# Shaping a minibinder for a bacterial DUF4375 protein

The surface to be covered on this bacterial DUF4375 domain-containing protein is a patchwork of helices and loops, with aromatic rings, prolines and methionines lying among polar and charged side chains. Facing it is a minibinder of 74 residues.

Target sequence: MDLRPTLQPSKIDEELAARLAELAAKIDGARPGEWEEWLAEFNNLASTSIPFGHFQGIYGGEDHIDWVRRILHEEQTTPAEDVTREELIEIVCRAMPENGYADHQAYMEILDKNVPRPDASNLIFYPPDYDAATNTWADGRMMGEYDPTPEQIVDWALQPDPRNAEQ

Starting binder: SVIKIVLRRRLNPGNMKAIVKTKEGKKYRFLVEREDDNYILKADNKSLTVPAEKIKDKEDLKKAMQEVIEEIEQ

Backbone model:
């Protein structure tokens, strides 16, 4: 299905993304006294206020460029009007990592901006009834059994909050 | 063997969510937690605690996740 332009990722400034990724790599794992200038430059260039601790990852090879692209896409994404269920299903298809879209993270941001459920793209990773204490869902099912369809994700994402649905 | 890791990096320190794909096409959903000097890698009902100093790059992470997957599949 083709998506209308307002539901597609805008191009990001790749030169800016590369510069921000260089800064993020220096900040990630930096020692006291090493990072303040880099952090200030990152936040100034990206128009963000991300604190030092949020740059710290578990490996220096998480593609800092991919993290930066997510930040830039989030900043550029605005809600579209009259989004249909069929459009949302296509957006989720493109957002799901296993479908191989290079810009799948941008589609996660587009999904999140166009549904009433907060952080709906988390449903790609975790079910709505996830129990963190047991790392299970659906009253004891293992996370390996969680394999949602795009349609199911959209149906969960469209569930109105009853208190808000009457506006 | 693990061939692809797709991460959802949190904006604050602590936990990281991942979808991990094997060569056979199976998917495993991981939660990666940091406790002091250790990472705790969780998938299904299995976990592995690894000193953080041993995870220096993506290949170290893949190897650790492969160990968890092997325990799941035993």
């Amino acid at each position: 299905m083709d998506l209308r332009p307002t539901l597609q990722p805008s191009k990001i400034d790749e030169e800016l993304a590369a510069r921000l990724a260089e800064l993020a790599a220096k900040i990630d794992g930096a020692r006291p006294g090493e990072w303040e200038e880099w952090l200030a430059e990152f936040n100034n260039l990206a128009s963000t206020s991300i604190p030092f601790g949020h740059f710290q990852g578990i490996y220096g090879g998480e593609d800092h460029i991919d993290w930066v692209r997510r930040i830039l896409h989030e900043e550029q994404t605005t809600p579209a009007e009259d989004v249909t269920r069929e459009e949302l299903i296509e957006i989720v298809c493109r957002a799901m990592p296993e479908n191989g879209y290079a810009d799948h993270q941008a589609y996660m941001e587009i999904l999140d901006k166009n549904v009433p459920r907060p952080d709906a793209s988390n449903l790609i990773f975790y079910p709505p009834d996830y129990d963190a204490a047991t790392n299970t869902w659906a009253d004891g099912r293992m996370m390996g059994e969680y394999d949602p369809t795009p349609e199911q994700i959209v149906d969960w994402a469209l569930q109105p909050d009853p208190r808000n649905a009457e506006q | 063997s693990v061939i692809k890791i797709v991460l959802r990096r949190r904006l604050n320190p602590g936990n990281m969510k991942a979808i991990v794909k094997t060569k056979e096409g199976k998917k495993y959903r991981f939660l990666v937690e940091r406790e002091d000097d250790n990472y705790i890698l969780k998938a299904d009902n299995k976990s592995l605690t690894v000193p953080a100093e041993k995870i220096k790059d993506k290949e170290d992470l893949k190897k650790a996740m492969q160990e968890v997957i092997e325990e799941i599949e035993q």

In each round, a script makes one or more changes to the baseline, the best design so far. All structures and binding outcomes here are computational estimates, and none has been measured.

## Round 1: R8Y

Arginine on the binder's first strand becomes tyrosine. The starting design cannot be placed reliably on the target, so R8 has no known partners. For R8Y, the model expects binding to rise.

Y8 rests against target G61 and hydrogen bonds to that residue's backbone and to D63, while its own backbone bonds to target Q105. A rigid ring with a polar tip probably helps seat the strand. R8Y is kept.

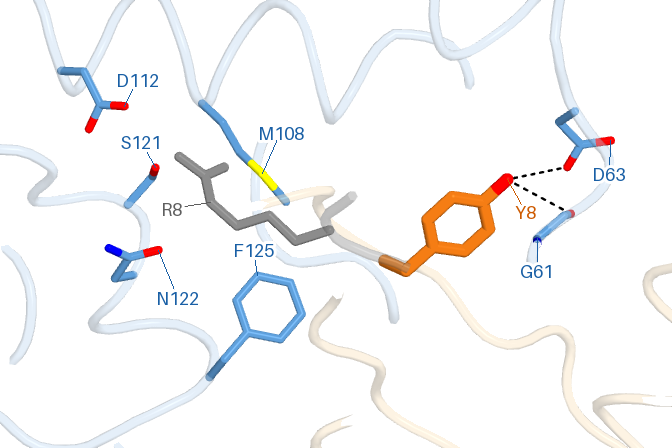
R8Y, with the old side chain in gray, the new one in orange, and target residues including G61 and D63 in blue. Only one of the repeated predictions is pictured each time, with dashes for its possible hydrogen bonds; the description keeps to bonds found in a majority of the models.

## Round 2: R9K

Binder R9 forms salt bridges with target E109 and D112, hydrogen bonds to S121 and touches F125, but also lies near the target's positive R70. For the R9K variant, the predicted strength of binding grows.

K9 retains the D112, S121 and F125 contacts, gives up E109, and adds a hydrogen bond to target N122 and contact with M108. Lysine's smaller charged tip may fit this polar cluster better. R9K joins the baseline.

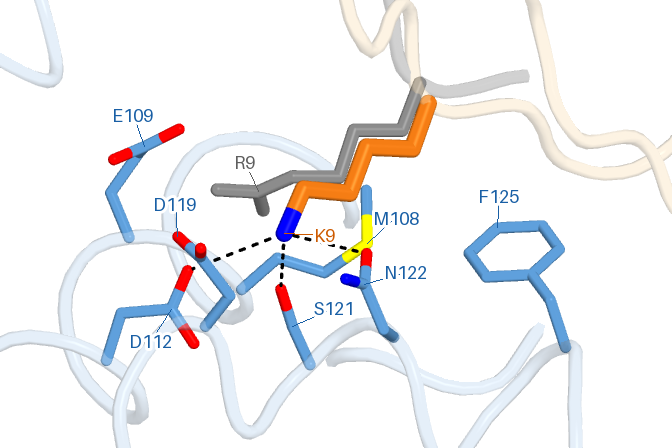
R9K among target residues including M108, E109, D112, S121, N122 and F125.

## Round 3: V6L + N15Q + N45D + K54E

Binder V6 rests on target P97, and binder N45 grazes target N135 and M142. The binder's N15 and K54 have no consistent partners. The computed outcome for engagement of the target is an improvement.

The longer L6 reaches target E98 as well as P97, D45 settles against target M142, Q15 brushes target I58, and E54 stays free. Elsewhere, binder R10 gains a hydrogen bond to the backbone of target H54, while binder K9 leaves M108. Closer packing may help, though no single change can take the credit. All four are kept.

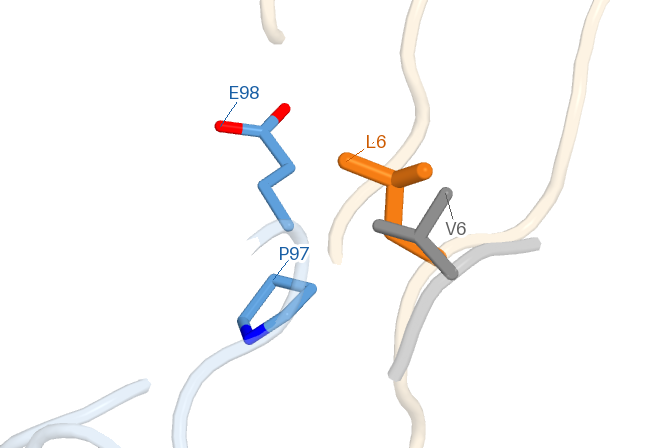
V6L beside target P97 and E98.

## Round 4: L11Y + A18K + L31V + R34F

These binder strand residues only skim the target: L11 at N122, A18 at F125, L31 at Y126 and Y130, and R34 at I58. In the prediction, the changes render the binder far less sticky toward the target.

No reliable placement remains. Such light contacts do not explain the loss, although the new side chains might disturb the binder's own sheet. The baseline stands.

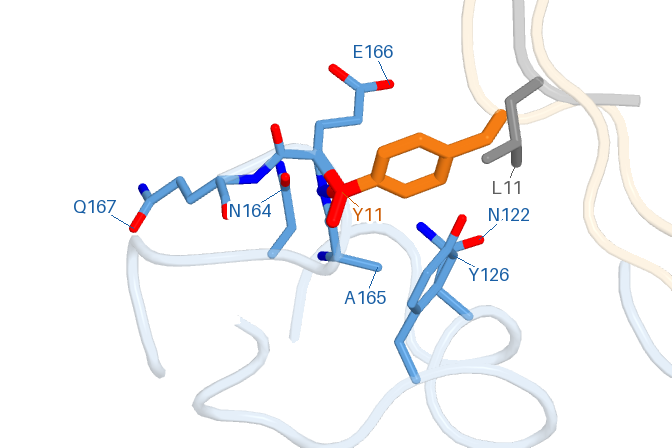
L11Y with target N122, Y126 and N164 through Q167.

## Round 5: K9S + G14K + R29D + Y39W

Binder K9 meets target S121, N122 and F125, now with R70 nearby. Binder G14 bonds backbone to backbone with target Q56, and binder Y39 leans on target I58. Binder R29 hydrogen bonds to the backbones of target I124, F125 and Y146 and lies against M143 and Y146. For this combination, the model expects binding to fall sharply.

The binder no longer docks convincingly. Aspartate cannot donate hydrogen bonds to backbone carbonyls as arginine does, which makes R29D one suspect among several. None is kept.

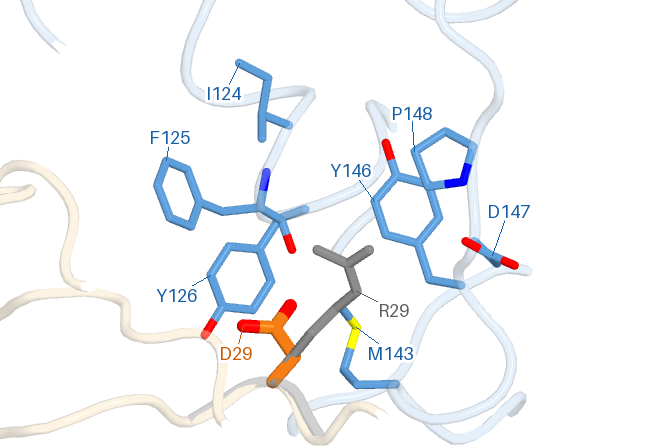
R29D, with the variant laid onto the earlier design's pose, near target I124, F125, M143 and Y146.

## Round 6: I19P

I19, on the binder's second strand, nestles against target I124 and F125. For the I19P variant, the predicted strength of binding shrinks greatly.

The model finds no dependable arrangement for the pair. Proline lacks a backbone NH and fits poorly within a strand, so it probably distorts the sheet as well as removing a hydrophobic contact. I19 stays.

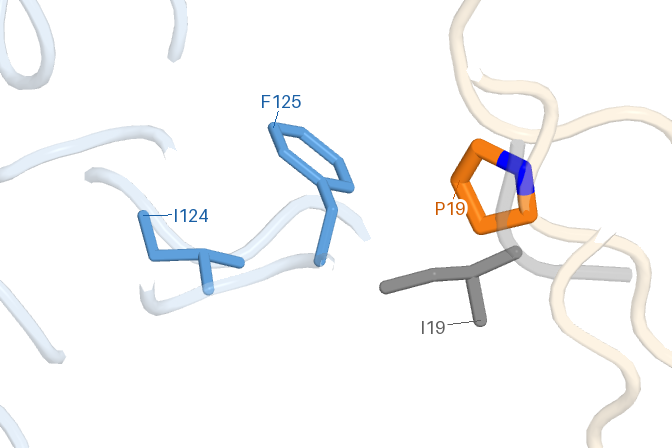
I19P next to target I124 and F125.

## Round 7: Q15T + K17F

On the same strand, Q15 grazes target I58, and K17 lies against target F125 and Y126. The modelled outcome of Q15T + K17F is better engagement of the target.

F17 touches both of those rings and adds target Y130, while T15 has no lasting partner. An aromatic patch plausibly prefers another ring to a charged lysine, though this round cannot separate the changes. Both enter the baseline.

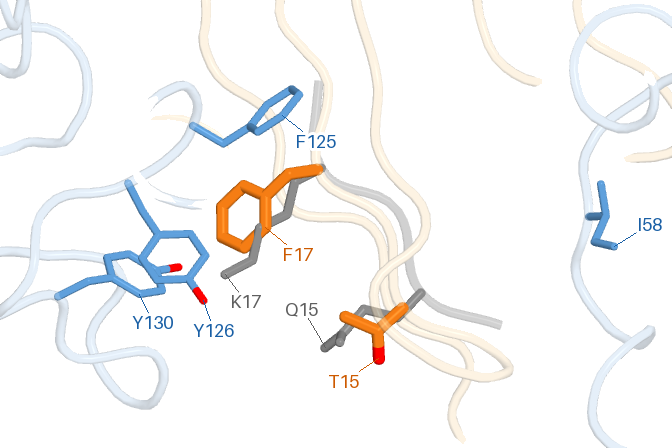
Q15T + K17F with target I58, F125, Y126 and Y130.

## Round 8: F17K

Binder F17, in contact with target F125, Y126 and Y130, returns to lysine. In the model, F17K renders the binder less sticky toward the target.

K17 keeps F125 and Y126 but misses Y130. This reversal isolates a benefit of phenylalanine, probably its fuller coverage of the aromatic patch. F17 stays.

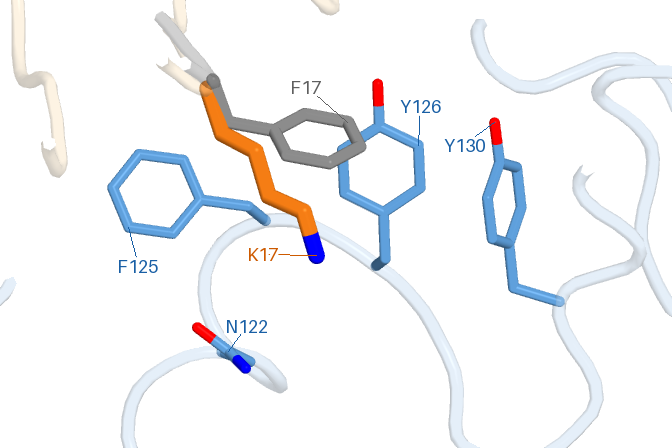
F17K beside target N122, F125, Y126 and Y130.

## Round 9: T15Q

Binder T15, which has no regular partner on the target, returns to glutamine. For T15Q, the model expects binding to fall.

Q15 finds no partner either. Elsewhere, binder Y8 loses its backbone bond to target Q105 and binder R10 leaves target I58, while binder L11 picks up target Y126. The effect looks indirect: threonine branches close to the backbone and favors strands, so it may steady the sheet. T15 stays.

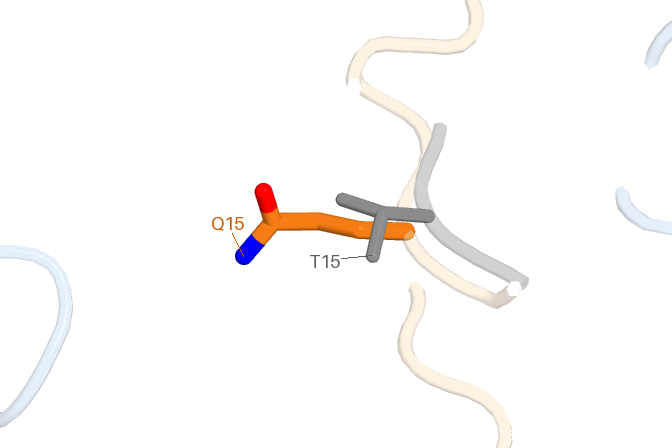
T15Q, with no target residue close enough to be drawn.

## Round 10: Y8W + D45G

Binder Y8 now touches and hydrogen bonds to target D63 and D66, with its backbone bonded to Q105. Binder D45 rests on target M142. For the Y8W + D45G variant, the computed strength of binding shrinks dramatically.

W8 lies against target E62 instead, G45 hardly reaches M142, and binder D44 loses target N135 and M142. Tryptophan lacks the hydroxyl that suits the aspartates, and glycine may loosen its loop. Either could be responsible, and both are dropped.

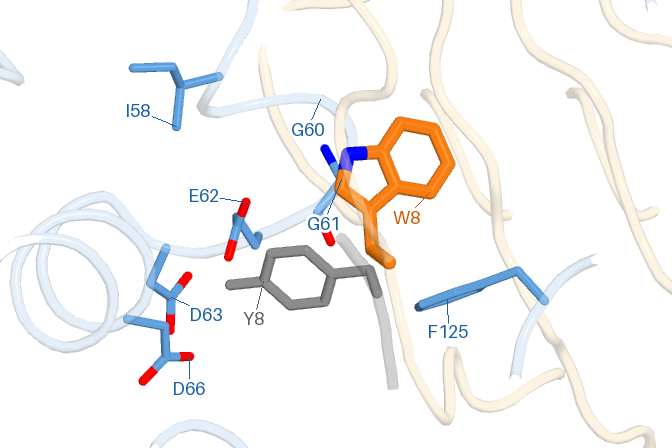
Y8W among target residues including E62, D63 and D66.

## Round 11: P13Q + D44V

Both positions are in binder loops. P13 sits against target H54. D44 touches target M142, hydrogen bonds to the backbone of target G144, and uses its own backbone to bond to N135. The predicted outcome for engagement of the target is a loss.

Q13 only skims H54, and V44 retains just the N135 bond. Other contacts rearrange, with binder F17 losing target Y130. The cost may come from giving up proline's rigidity, aspartate's hydrogen bond, or both. The baseline is unchanged.

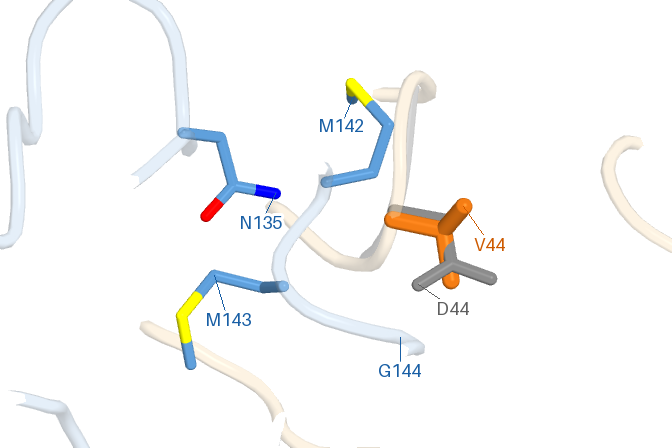
D44V with target N135, M142, M143 and G144.

## Round 12: Y39W

Y39, on the binder's fourth strand, now leans on target Y59. As modelled, Y39W leaves the binder about as sticky toward the target as before.

W39 rests on target G60 instead, apparently an even trade. This hints that Y39W was not the main problem in round 5, although the baseline differed then. Y39 is retained.

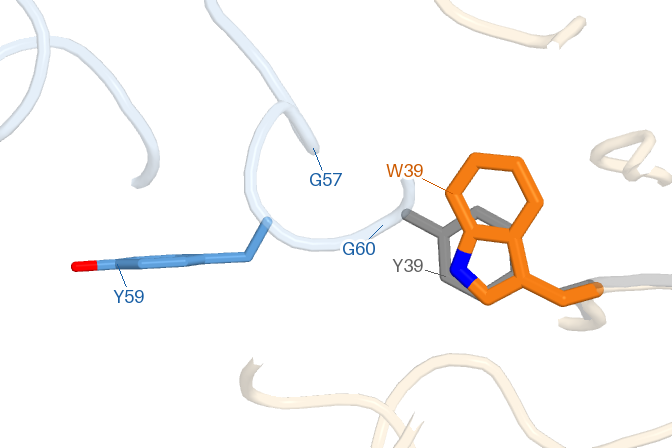
Y39W near target G57, Y59 and G60.

## Round 13: Y39I

The same tyrosine, lying against target Y59, becomes the smaller, branched isoleucine. For Y39I, the model expects binding to hold roughly steady.

I39 meets target I58. Nearby contacts are exchanged, with binder R10 losing target H54 and I58 but bonding to Y59. This target loop seems to offer several comparable resting places for a hydrophobic side chain. The baseline keeps Y39.

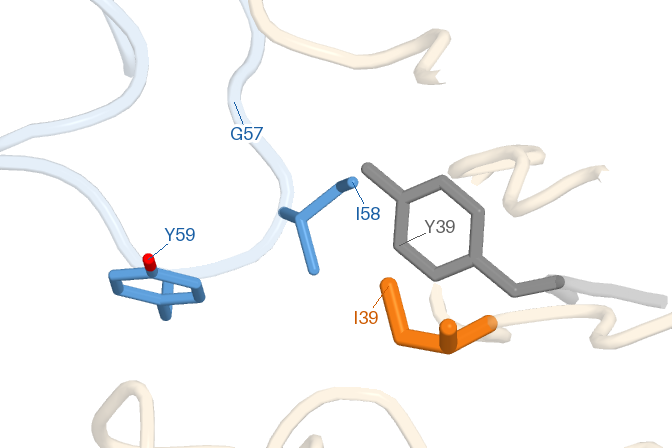
Y39I near target G57, I58 and Y59.

## Round 14: K9H + K27N

Binder K9 pairs with target D112, hydrogen bonds to S121 and N122, and touches F125. K27, on the binder's third strand, forms a salt bridge with target E98. For this variant, the expected strength of binding shrinks steeply.

The binder shifts position. H9 ends up against target I58, N27 scarcely reaches E98, and binder L7 and Y8 lose contacts. Removing both salt bridges is a likely cause, with each one's share unknown. Neither change is kept.

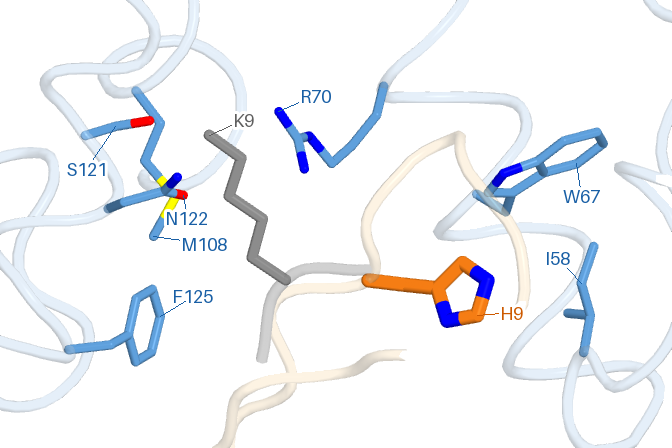
K9H with target residues including I58, S121, N122 and F125.

## Round 15: F17L + K27A + Y39F + D45N

Binder F17 covers target F125, Y126 and Y130, while the binder's K27, Y39 and D45 meet target E98, Y59 and M142, respectively. The computed outcome for engagement of the target is a large loss.

L17 misses Y130 and A27 loses the salt bridge. F39 moves to target G57 and I58, and N45 stays on M142. Positions 17 and 27 look the likeliest causes, but neither is isolated here. The baseline stands.

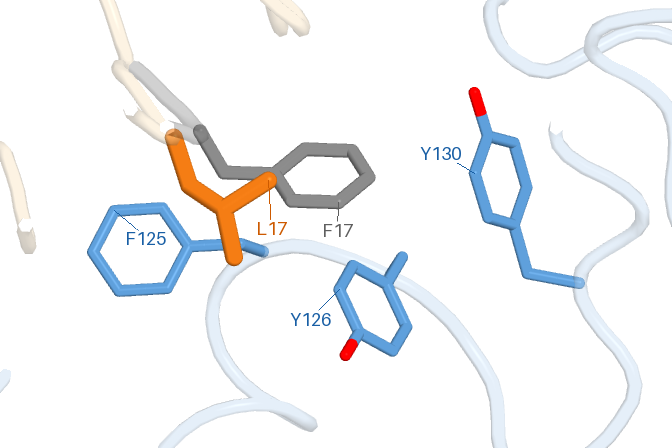
F17L beside target F125, Y126 and Y130.

## Round 16: K9Q

Binder K9, partnered with target D112, S121, N122 and F125, becomes neutral glutamine. In the prediction, K9Q renders the binder far less sticky toward the target.

Q9 holds none of those contacts, and binder Y8 and R10 lose their hydrogen bonds to target Q105 and H54, respectively. Since this change comes alone, it suggests that lysine's charge and reach anchor much of the first strand. K9 stays.

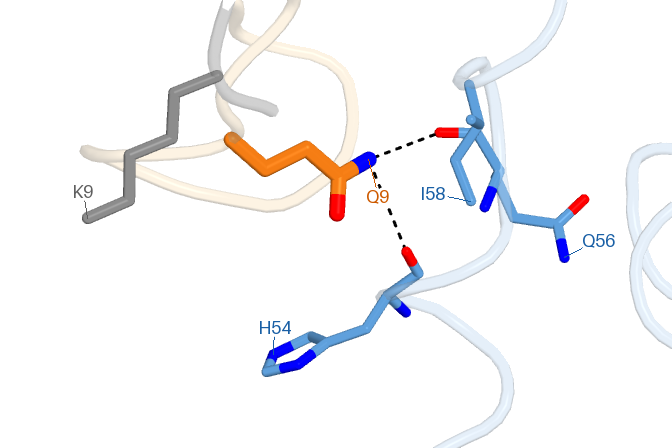
K9Q, with the old binder laid onto the new pose, near target H54, Q56 and I58.

## The resulting design: V6L + R8Y + R9K + N15T + K17F + N45D + K54E

The best design is the baseline set in round 7. It is predicted to bind far better than the start, and its interface is modelled with confidence.

Final binder: SVIKILLYKRLNPGTMFAIVKTKEGKKYRFLVEREDDNYILKADDKSLTVPAEEIKDKEDLKKAMQEVIEEIEQ

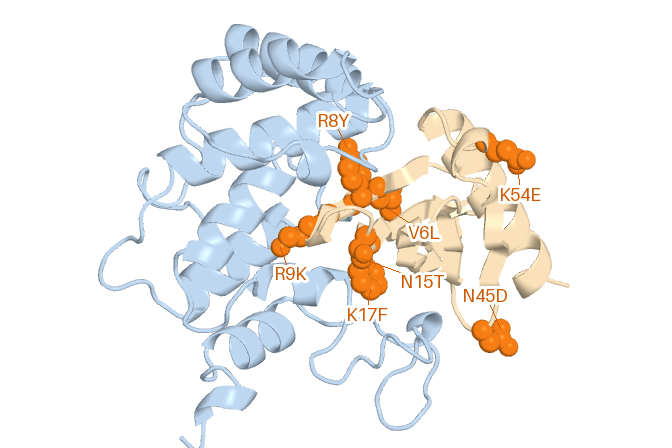
The whole final complex, with the target in pale blue, the binder in pale orange, and side chains that differ from the start as orange spheres.

## What this target wants from a binder

The predictions favor a first strand anchored by polar contacts: tyrosine at binder position 8 for target D63 and D66, and lysine at 9 for target D112, S121 and N122. At 9, arginine does less well and glutamine far worse.

On the second strand, they favor phenylalanine at 17 across target F125, Y126 and Y130, a hydrophobic side chain such as isoleucine at 19, and threonine at 15, apparently for structural support. Binder position 39 is more forgiving, accepting tyrosine, tryptophan or isoleucine about equally.

Other features look worth preserving, though they were only changed in groups: binder K27 pairing with target E98, binder R29 donating hydrogen bonds to the target's backbone, and the binder's D44 and D45 against target M142.

The predictions argue against removing the charge at binder position 9, putting proline in the strand at 19, or assuming that a residue with little target contact is free to change.